The target was a SUI1 domain-containing protein from Nosematidae.

Target sequence: MENGLSEQEIKLIKIKVQHVRNKKITKIENIPSGDCDRVLDILKKKMACGGSKHADGTIQIQGDKTHTDIVNIIKTLVEGCRVEMNGRVS

Starting antibody Fv, with heavy (HC) and light (LC) chains each numbered sequentially: VH: EVKLEESGGGLVQPGGSMKLSCATSGFNFKYFAMDWVRQSPEKGLEWVAEIEPEFFDYATYYAESVKGRFTISRDDSKRRVYLQMNTLRAEDTGIYYCTGLDYELGGLAYWGQGTLVTVSA VL: DVVMTQTPLSLPVSLGNQASISCRSSQSIVNSGGETYLHWYLQKPGQSPKLLIYKVSNRASGVPDRFSGSGSGTDFTLKISRVEAEDLGVYFCSQTLNNVPTFGSGTKLEIK

Predicted structure:
């Protein structure tokens, strides 16, 4: 259907744990560039942890947050996204 | 181009104090842990201190031989690392290197040229 | 602290020959993700150390493929397949698994 608006690509946001030295990091990939600062700020606040945004559009937050409500938080903040975590897409 | 340049070394008496500085450029300083490593003929390469980036809450760690006497710090806006050395001892003599730990590689990816610290009466 | 033991401490070699340097850690340096935090550095005469190999077997940028690292558990090897004059210097192994990095005592590679 053409309606004069560009079709927005559905983003598959990927959440995975990265093991770095003796620590764990939660990596969140493919967040649209316009959302990165807002998502990072909210995750840092809700998770009470450190976080950073990287040049490739990846957000990283301290610790293993895959046991939290992170998928639902991401879906609330990034409209229309799908999220892959632990091999499951939702 | 990556550059790390240490300064502040020199001759100091036992019990004295000295502050080393490291100016960096050419890499994403705020994402690196920064370390001081010293070298002497007697002990070879000896890790001294590490300061983690903001992502890890700027946590600091010290070799047992310097704990309580040395303080590592960083200024991300200036891309600088510091080592405050107090109560210096003869065994603290050596070349002090500023190094950058790259979390992707896991190792000390960047090294400065070193600054000589001599603790002698 | 993790003790890193290098052998030999001095390694005379003829140019063009193979060199092999051993490093042993006093305990595991493998993280929860299965990566081993063992690195090799080369310090050429009059220079600071430079990263040569990271995480056992990965060559740092610009390092020739005649350098190879291997090992598992607590036993590691650096191999130089054909030694050139520019390879002379002191080789250090090191671990960075935790926030107390440690170094081996070094192996001096020199002309036989």
């Amino acid at each position: 259907m053409e309606n004069g608006l560009s079709e927005q690509e559905i983003k598959l946001i990927k959440i995975k744990v990265q093991h770095v030295r003796n620590k764990k990091i939660t990596k969140i990939e493919n967040i649209p560039s316009g959302d990165c600062d807002r998502v990072l700020d909210i995750l840092k606040k809700k998770m009470a942890c450190g976080g950073s945004k990287h040049a490739d559009g990846t957000i990283q937050i301290q610790g293993d947050k895959t046991h939290t409500d992170i998928v639902n938080i991401i879906k609330t903040l990034v409209e229309g996204c799908r999220v892959e975590m632990n091999g499951r897409v939702s | 181009e990556v550059k790390l340049e240490e300064s502040g070394g020199g001759l100091v008496q036992p019990g004295g104090s000295m502050k080393l500085s490291c100016a960096t450029s050419g890499f994403n300083f705020k994402y690196f842990a920064m370390d001081w490593v010293r070298q002497s003929p007697e002990k070879g390469l000896e890790w001294v201190a590490e300061i983690e980036p903001e992502f890890f809450d700027y946590a600091t760690y010290y070799a047992e031989s310097v704990k309580g006497r040395f303080t590592i710090s960083r200024d991300d806006s200036k891309r600088r690392v510091y080592l405050q050395m107090n109560t210096l001892r003869a065994e603290d003599t050596g070349i002090y290197y500023c190094t950058g730990l790259d979390y992707e590689l896991g190792g000390l990816a960047y090294w400065g040229q070193g600054t000589l610290v001599t603790v002698s009466a | 602290d993790v003790v890193m033991t290098q052998t030999p401490l001095s390694l005379p070699v003829s140019l063009g020959n193979q060199a092999s340097i051993s490093c042993r850690s006093s305990q595991s340096i493998v993280n929860s993700g299965g990566e081993t935090y063992l690195h090799w550095y080369l310090q050429k005469p009059g220079q600071s150390p430079k990263l040569l190999i990271y995480k056992v077997s990965n060559r740092a940028s610009g390092v020739p493929d005649r350098f190879s690292g291997s090992g598992s558990g607590t036993d590691f090897t650096l191999k130089i397949s054909r030694v050139e004059a520019e390879d002379l210097g002191v080789y250090f192994c090191s671990q960075t698994l935790n926030n107390v990095p440690t170094f081996g005592s070094g192996t001096k590679l020199e002309i036989k």

All structures and changes in binding came from prediction, not from measurement.

## Candidate 1

HC p.Glu50Ile and p.Glu52Ala in CDR-H2, with LC p.Asn98Ser in CDR-L3, gave a large predicted loss. The glutamates had formed salt bridges with target Arg21 and Lys23, respectively, and the LC Asn98 backbone had hydrogen-bonded to Arg21. The candidate could not be placed reliably, plausibly because both basic residues lost their acidic partners. The starting sequence remained the working design.

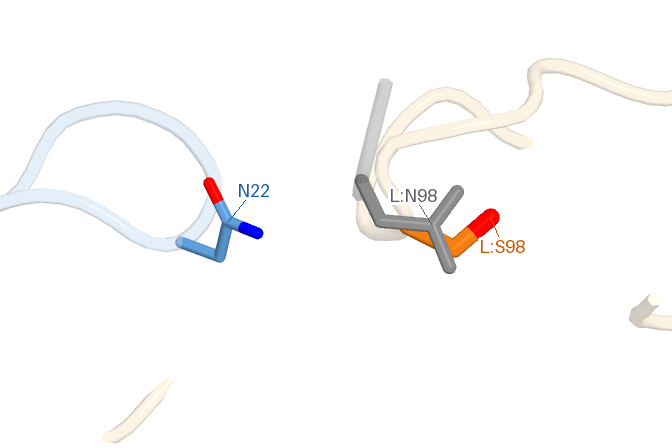
LC p.Asn98Ser near target Asn22, overlaid on the earlier pose, with the old side chain gray, the new one orange and the target blue. Here and below, any dashes link polar atoms that lie close in one sampled model; the description keeps to bonds found in a majority of the models.

## Candidate 2

With HC p.Phe55Tyr in CDR-H2 and LC p.Asn99Gly in CDR-L3, predicted affinity was far lower. HC Phe55 had lain against target Ile25, Gly50, Gly51 and Gln60 to Gln62, its backbone hydrogen-bonding to Gln62. Tyrosine reached only Ile25, Gly51 and Ser52, suggesting that its hydroxyl fitted poorly. LC position 99 stayed peripheral.

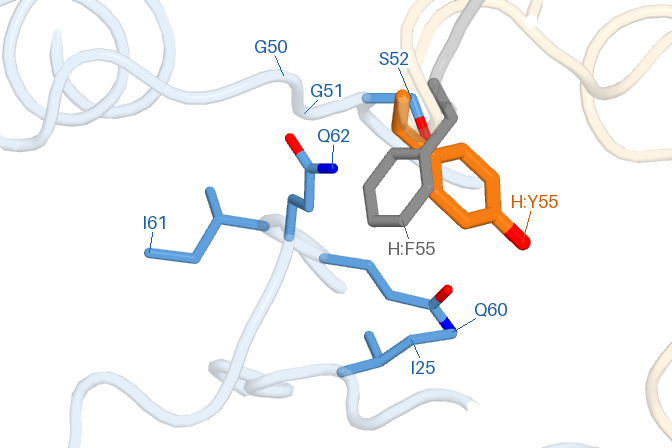
HC p.Phe55Tyr with target Ile25, Gly50 to Ser52 and Gln60 to Gln62.

## Candidate 3

HC p.Glu50Ser and LC p.Asn31Gly, the latter in CDR-L1, made the modelled interaction much weaker. Serine offered target Arg21 a hydrogen bond in place of a salt bridge, while glycine gave up bonds to the His19 and Arg21 backbone. HC Asp35 paired with Arg21 instead, but HC Glu52 lost target Lys23, so the rearranged network apparently compensated poorly.

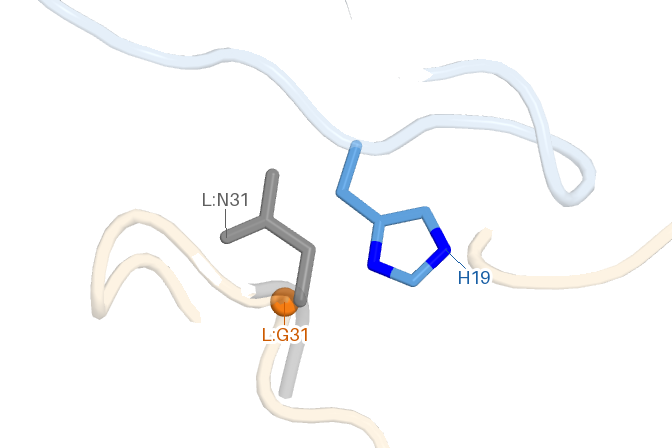
LC p.Asn31Gly beside target His19, with the old binder overlaid on the new pose.

## Candidate 4

The combination of HC p.Phe55Trp with LC p.Glu35Leu (CDR-L1) and p.Asn99Ser was predicted to bind worse. Tryptophan kept target Ile25, Gly50, Gly51 and Gln60 and added Ser52, but lost Ile61 and Gln62. Both LC positions only grazed the target, making the larger ring a likely, though unproven, cause.

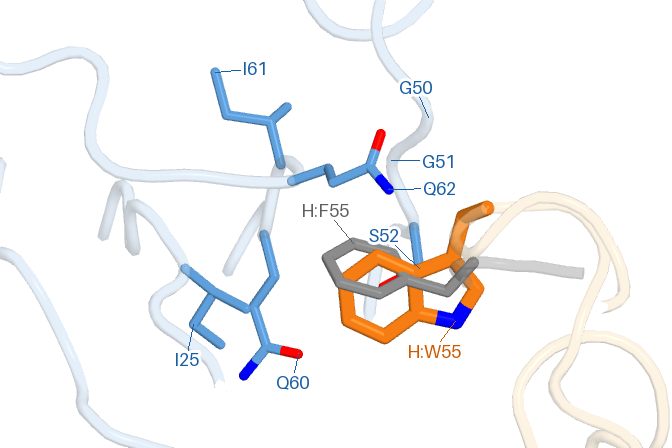
HC p.Phe55Trp with target Ile25, Gly50 to Ser52 and Gln60 to Gln62.

## Candidate 5

HC p.Asp57Ser in CDR-H2 and LC p.Ser32Gly in CDR-L1 brought a predicted gain. HC position 57 went from brushing target Gln62 to having no stable contact, and LC position 32 lost its hydrogen bond to target His19. These contacts did not explain the improvement. The candidate became the working design.

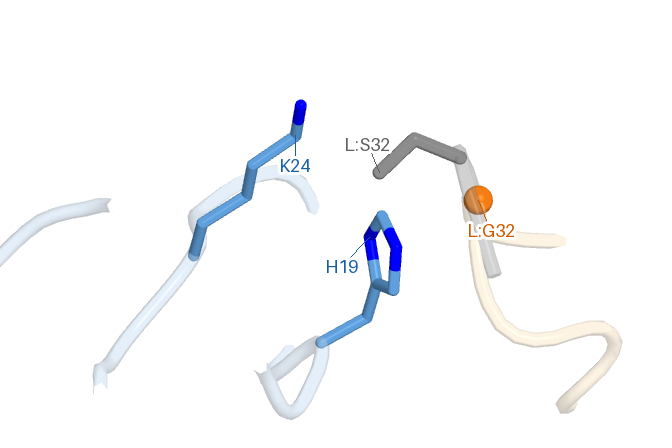
LC p.Ser32Gly near target His19 and Lys24.

## Candidate 6

LC p.Tyr37Thr in CDR-L1 and p.Pro101Asn in CDR-L3 were expected to reduce affinity sharply. LC Tyr37 had rested against target Arg21 and hydrogen-bonded to its backbone, whereas the shorter threonine scarcely reached it. LC Asn101 gained a hydrogen bond to Arg21, but LC Leu97 and Asn98 lost their hold on it, suggesting a looser pocket around the arginine.

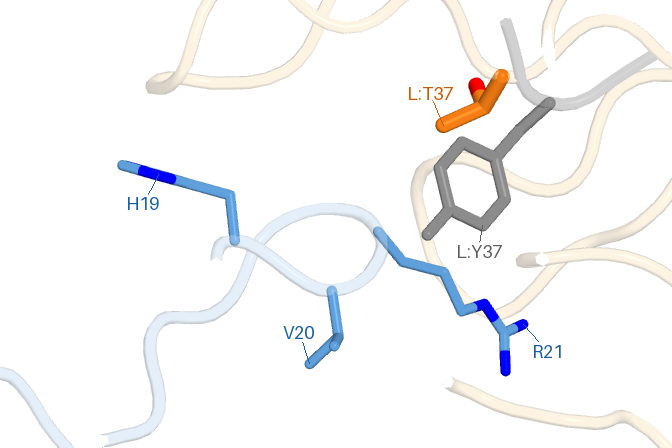
LC p.Tyr37Thr with target His19, Val20 and Arg21.

## Candidate 7

Pairing HC p.Tyr103Leu in CDR-H3 with LC p.Tyr37Arg produced a large predicted loss. HC Tyr103 had covered target Val20 and Arg21, and LC Tyr37 had also flanked Arg21. No dependable pose emerged. Removing both rings while placing a positive charge beside the target's arginine probably disrupted the site.

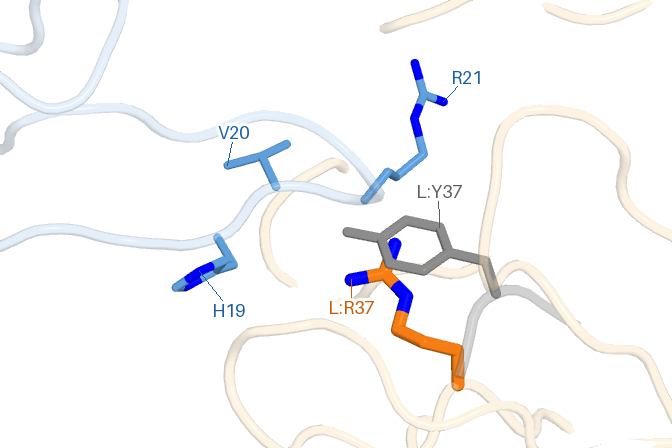
LC p.Tyr37Arg with target His19, Val20 and Arg21.

## Candidate 8

After HC p.Glu50Asp and LC p.Asn98Tyr, the modelled interaction was much weaker. Aspartate kept the salt bridge to target Arg21, and HC Asp35 added another. However, LC Tyr98 lacked the earlier backbone hydrogen bond to Arg21, and LC Asn31 and HC Tyr103 lost their contacts with it. Charge pairing alone appeared insufficient, though either mutation could have been responsible.

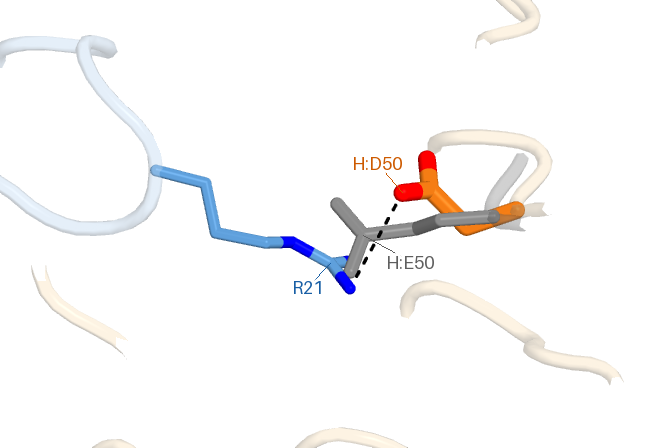
HC p.Glu50Asp beside target Arg21, with the old binder overlaid on the new pose.

## Candidate 9

For HC p.Glu52Asp with p.Phe55Leu, predicted affinity was higher. Aspartate preserved the salt bridge to target Lys23, and leucine covered a smaller patch comprising target Ile25, Gly51, Gln60 and Ile61. HC Glu54 gained a salt bridge to Lys44 in a target helix, and HC Tyr31 settled against target Lys53 and His54. The smaller side chains may have let CDR-H2 seat better. Both were carried into the working design.

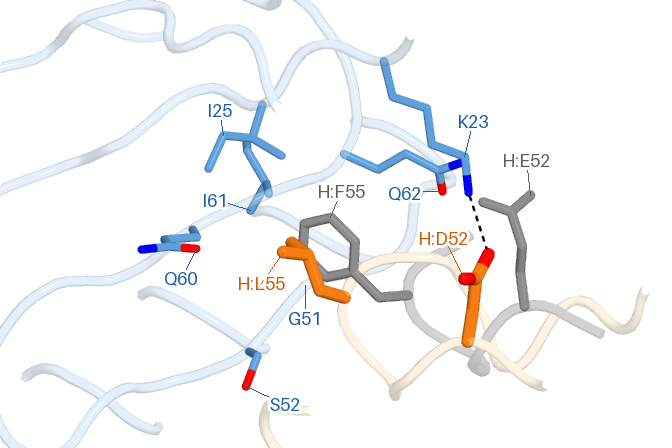
HC p.Phe55Leu and p.Glu52Asp with target Lys23, Ile25, Gly51 and Gln60 to Gln62.

## Candidate 10

HC p.Lys30Glu and p.Tyr31Asn, both in CDR-H1, left predicted affinity about the same. Position 30 had no lasting contact with either charge. HC Tyr31 had hydrogen-bonded to the backbone of target Lys53 and Ala55 and leaned on Lys53 and His54. Asparagine kept only the His54 contact, suggesting that this edge was tolerant. Neither mutation was retained.

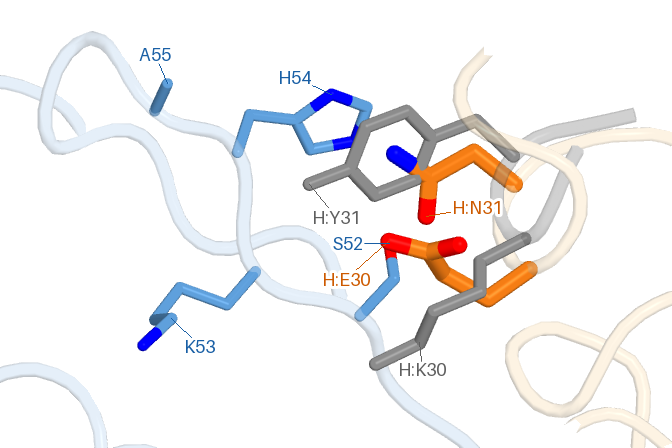
HC p.Tyr31Asn and p.Lys30Glu near target Ser52 to Ala55.

## Candidate 11

Combining HC p.Asn28Thr, also in CDR-H1, with p.Lys30Glu and p.Tyr31Asn gave no clear predicted change. Positions 28 and 30 did not engage the target, while HC Asn31 touched target His54 and this time hydrogen-bonded to the Lys53 backbone. Comparison with candidate 10 suggested that the threonine mattered little. The working design was unchanged.

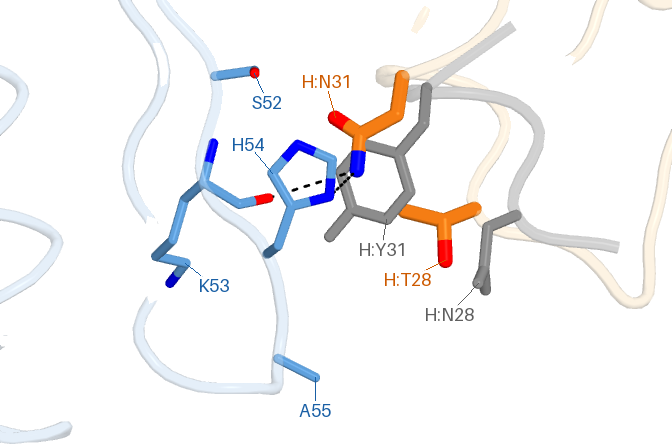
HC p.Tyr31Asn and p.Asn28Thr near target Ser52 to Ala55.

## Candidate 12

The candidate with HC p.Phe56Val in CDR-H2 and LC p.Asn99Phe was predicted to bind far worse. HC Phe56 had spanned target Lys23, Ile25 and Gln62. The shorter valine missed Ile25, which may have cost useful hydrophobic contact, while LC Phe99 merely skirted target Arg21 and Asn22.

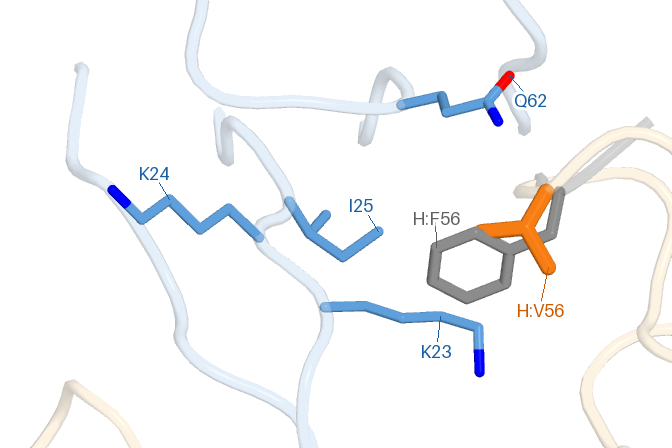
HC p.Phe56Val with target Lys23 to Ile25 and Gln62.

## Candidate 13

A large predicted loss followed LC p.Gly33His in CDR-L1 and p.Asn99Trp. Both positions went from marginal to close contact, histidine with target His19 and tryptophan with target Lys23. Meanwhile, LC Asn31 stopped lying against target Arg21, and LC Leu97 lost its backbone hydrogen bond with target Asn22. The added bulk may have displaced more valuable contacts.

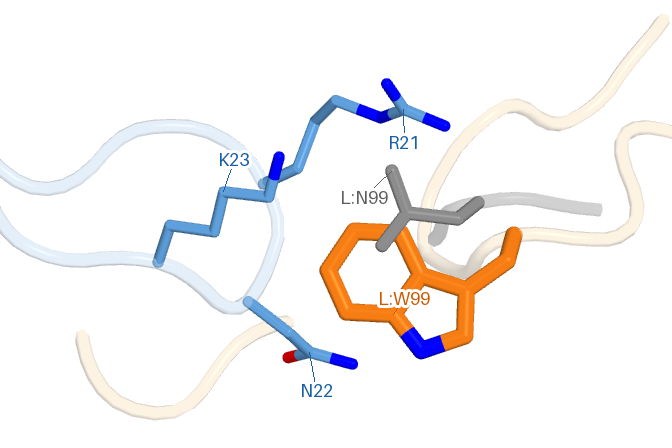
LC p.Asn99Trp near target Arg21, Asn22 and Lys23.

## Candidate 14

HC p.Glu54Tyr in CDR-H2, together with LC p.Tyr37Arg, was expected to reduce affinity greatly. HC Glu54 had supplied the salt bridge to target Lys44 and a backbone hydrogen bond with Gly51, and LC Tyr37 had held target Arg21. The complex could not be modelled with confidence. Tyrosine could not replace the acid's charge, but the LC arginine, shared with candidate 7, was also suspect.

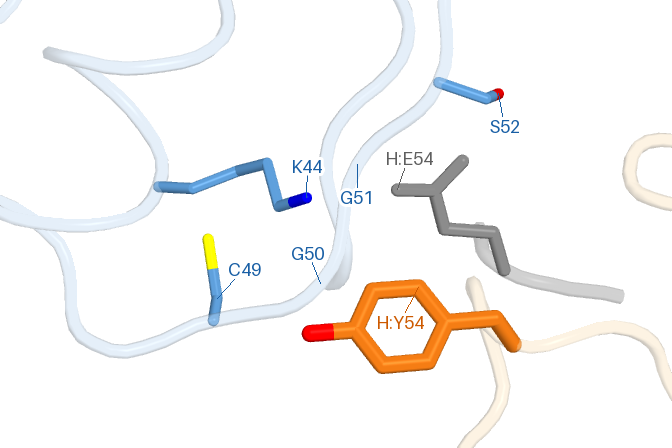
HC p.Glu54Tyr with target Lys44 and Cys49 to Ser52.

## Candidate 15

With HC p.Leu55Ile, HC p.Phe56Met and LC p.Asn31Arg, predicted affinity was much lower. Both HC positions kept their target partners. LC Arg31 touched target His19 and Arg21 but traded the hydrogen bond to the Arg21 backbone for one to His19, and LC Leu97 lost contact with Arg21. This pointed to crowding or repulsion by the new arginine, without clearing the HC mutations.

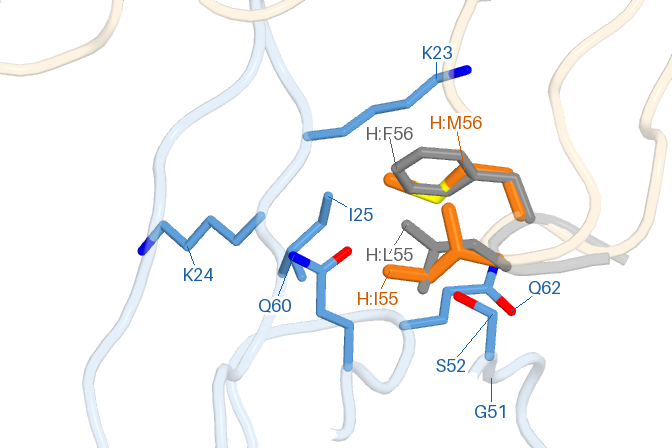
HC p.Leu55Ile and p.Phe56Met with target Lys23, Ile25, Gly51, Gln60 and Gln62.

## Candidate 16

HC p.Glu54Ser and p.Phe56Asn, combined with LC p.Asn99Trp, greatly weakened the modelled interaction. The mutations removed the acid facing target Lys44 and the ring over target Lys23, Ile25 and Gln62, and added bulk at a peripheral LC position. The pose was too uncertain to show new contacts, and any of the three could have contributed.

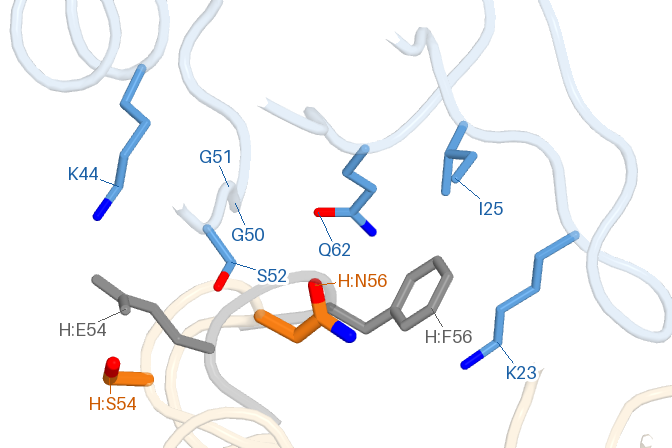
HC p.Phe56Asn and p.Glu54Ser, overlaid on the earlier pose, with target Lys23, Ile25, Lys44 and Gln62.

## Candidate 17

HC p.Asn28Thr, HC p.Pro53Ser in CDR-H2 and LC p.Asn99Asp were expected to enhance affinity. Neither HC position held a contact before or after, and LC Asp99 only brushed target Asn22. HC Phe56 gained target Val20, while HC Tyr31 no longer leaned on target Lys53, nor HC Tyr103 on Arg21. Replacing proline may have relaxed the loop, and aspartate may have suited the basic surface nearby, but the contacts established neither explanation. All three were carried forward.

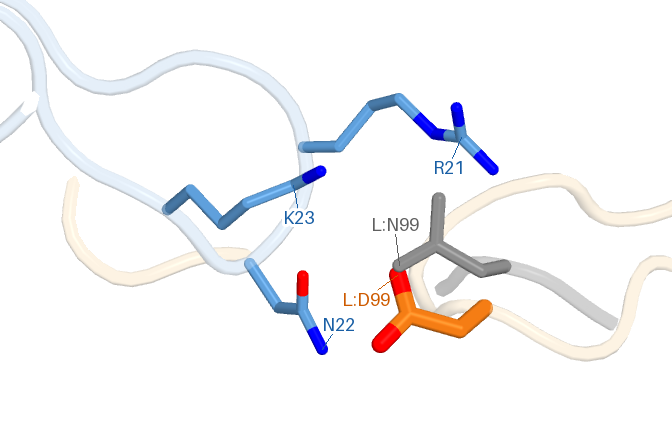
LC p.Asn99Asp near target Arg21, Asn22 and Lys23.

## Final design and target preferences

Candidate 17 was the best design overall, with a confidently modelled interface and a large predicted gain over the start. It carried HC p.Asn28Thr, p.Glu52Asp, p.Pro53Ser, p.Phe55Leu and p.Asp57Ser, plus LC p.Ser32Gly and p.Asn99Asp.

Final sequence: VH: EVKLEESGGGLVQPGGSMKLSCATSGFTFKYFAMDWVRQSPEKGLEWVAEIDSELFSYATYYAESVKGRFTISRDDSKRRVYLQMNTLRAEDTGIYYCTGLDYELGGLAYWGQGTLVTVSA VL: DVVMTQTPLSLPVSLGNQASISCRSSQSIVNGGGETYLHWYLQKPGQSPKLLIYKVSNRASGVPDRFSGSGSGTDFTLKISRVEAEDLGVYFCSQTLNDVPTFGSGTKLEIK

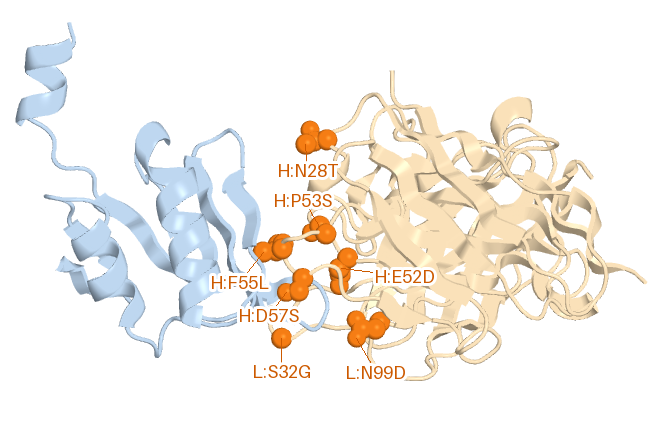
The final complex, with the target pale blue, the binder pale orange and side chains differing from the start as orange spheres.

The predictions favored a closely fitted pocket around target Arg21. Glutamate at HC 50 supplied the countercharge, HC Leu101 and LC Leu97 provided nonpolar walls, and LC Asn31 and Tyr37 hydrogen-bonded to the arginine's backbone. The backbone of LC 96 to 98 secured Arg21 and neighboring Asn22.

In CDR-H2, the predictions favored acids at HC 52 and 54, facing target Lys23 and Lys44. Leucine at HC 55 fitted against target Ile25, Gln60 and Ile61, and phenylalanine at HC 56 covered target Val20, Lys23 and Ile25, with HC Tyr103 also on Val20. A small polar residue suited HC 57, where serine ultimately hydrogen-bonded to target Gln62 and the Gly50 backbone. HC 28, 30 and 31 appeared more permissive.

Because mutations came in groups, individual effects remained inferences. On that basis, the predictions argued against removing the interface acids, shortening HC Glu50, replacing HC Phe56 or LC Tyr37, and putting rings larger than phenylalanine at HC 55. They also disfavored arginine at LC 31 or 37 and bulky aromatics at LC 33, 98 or 99, around the pocket holding target Arg21.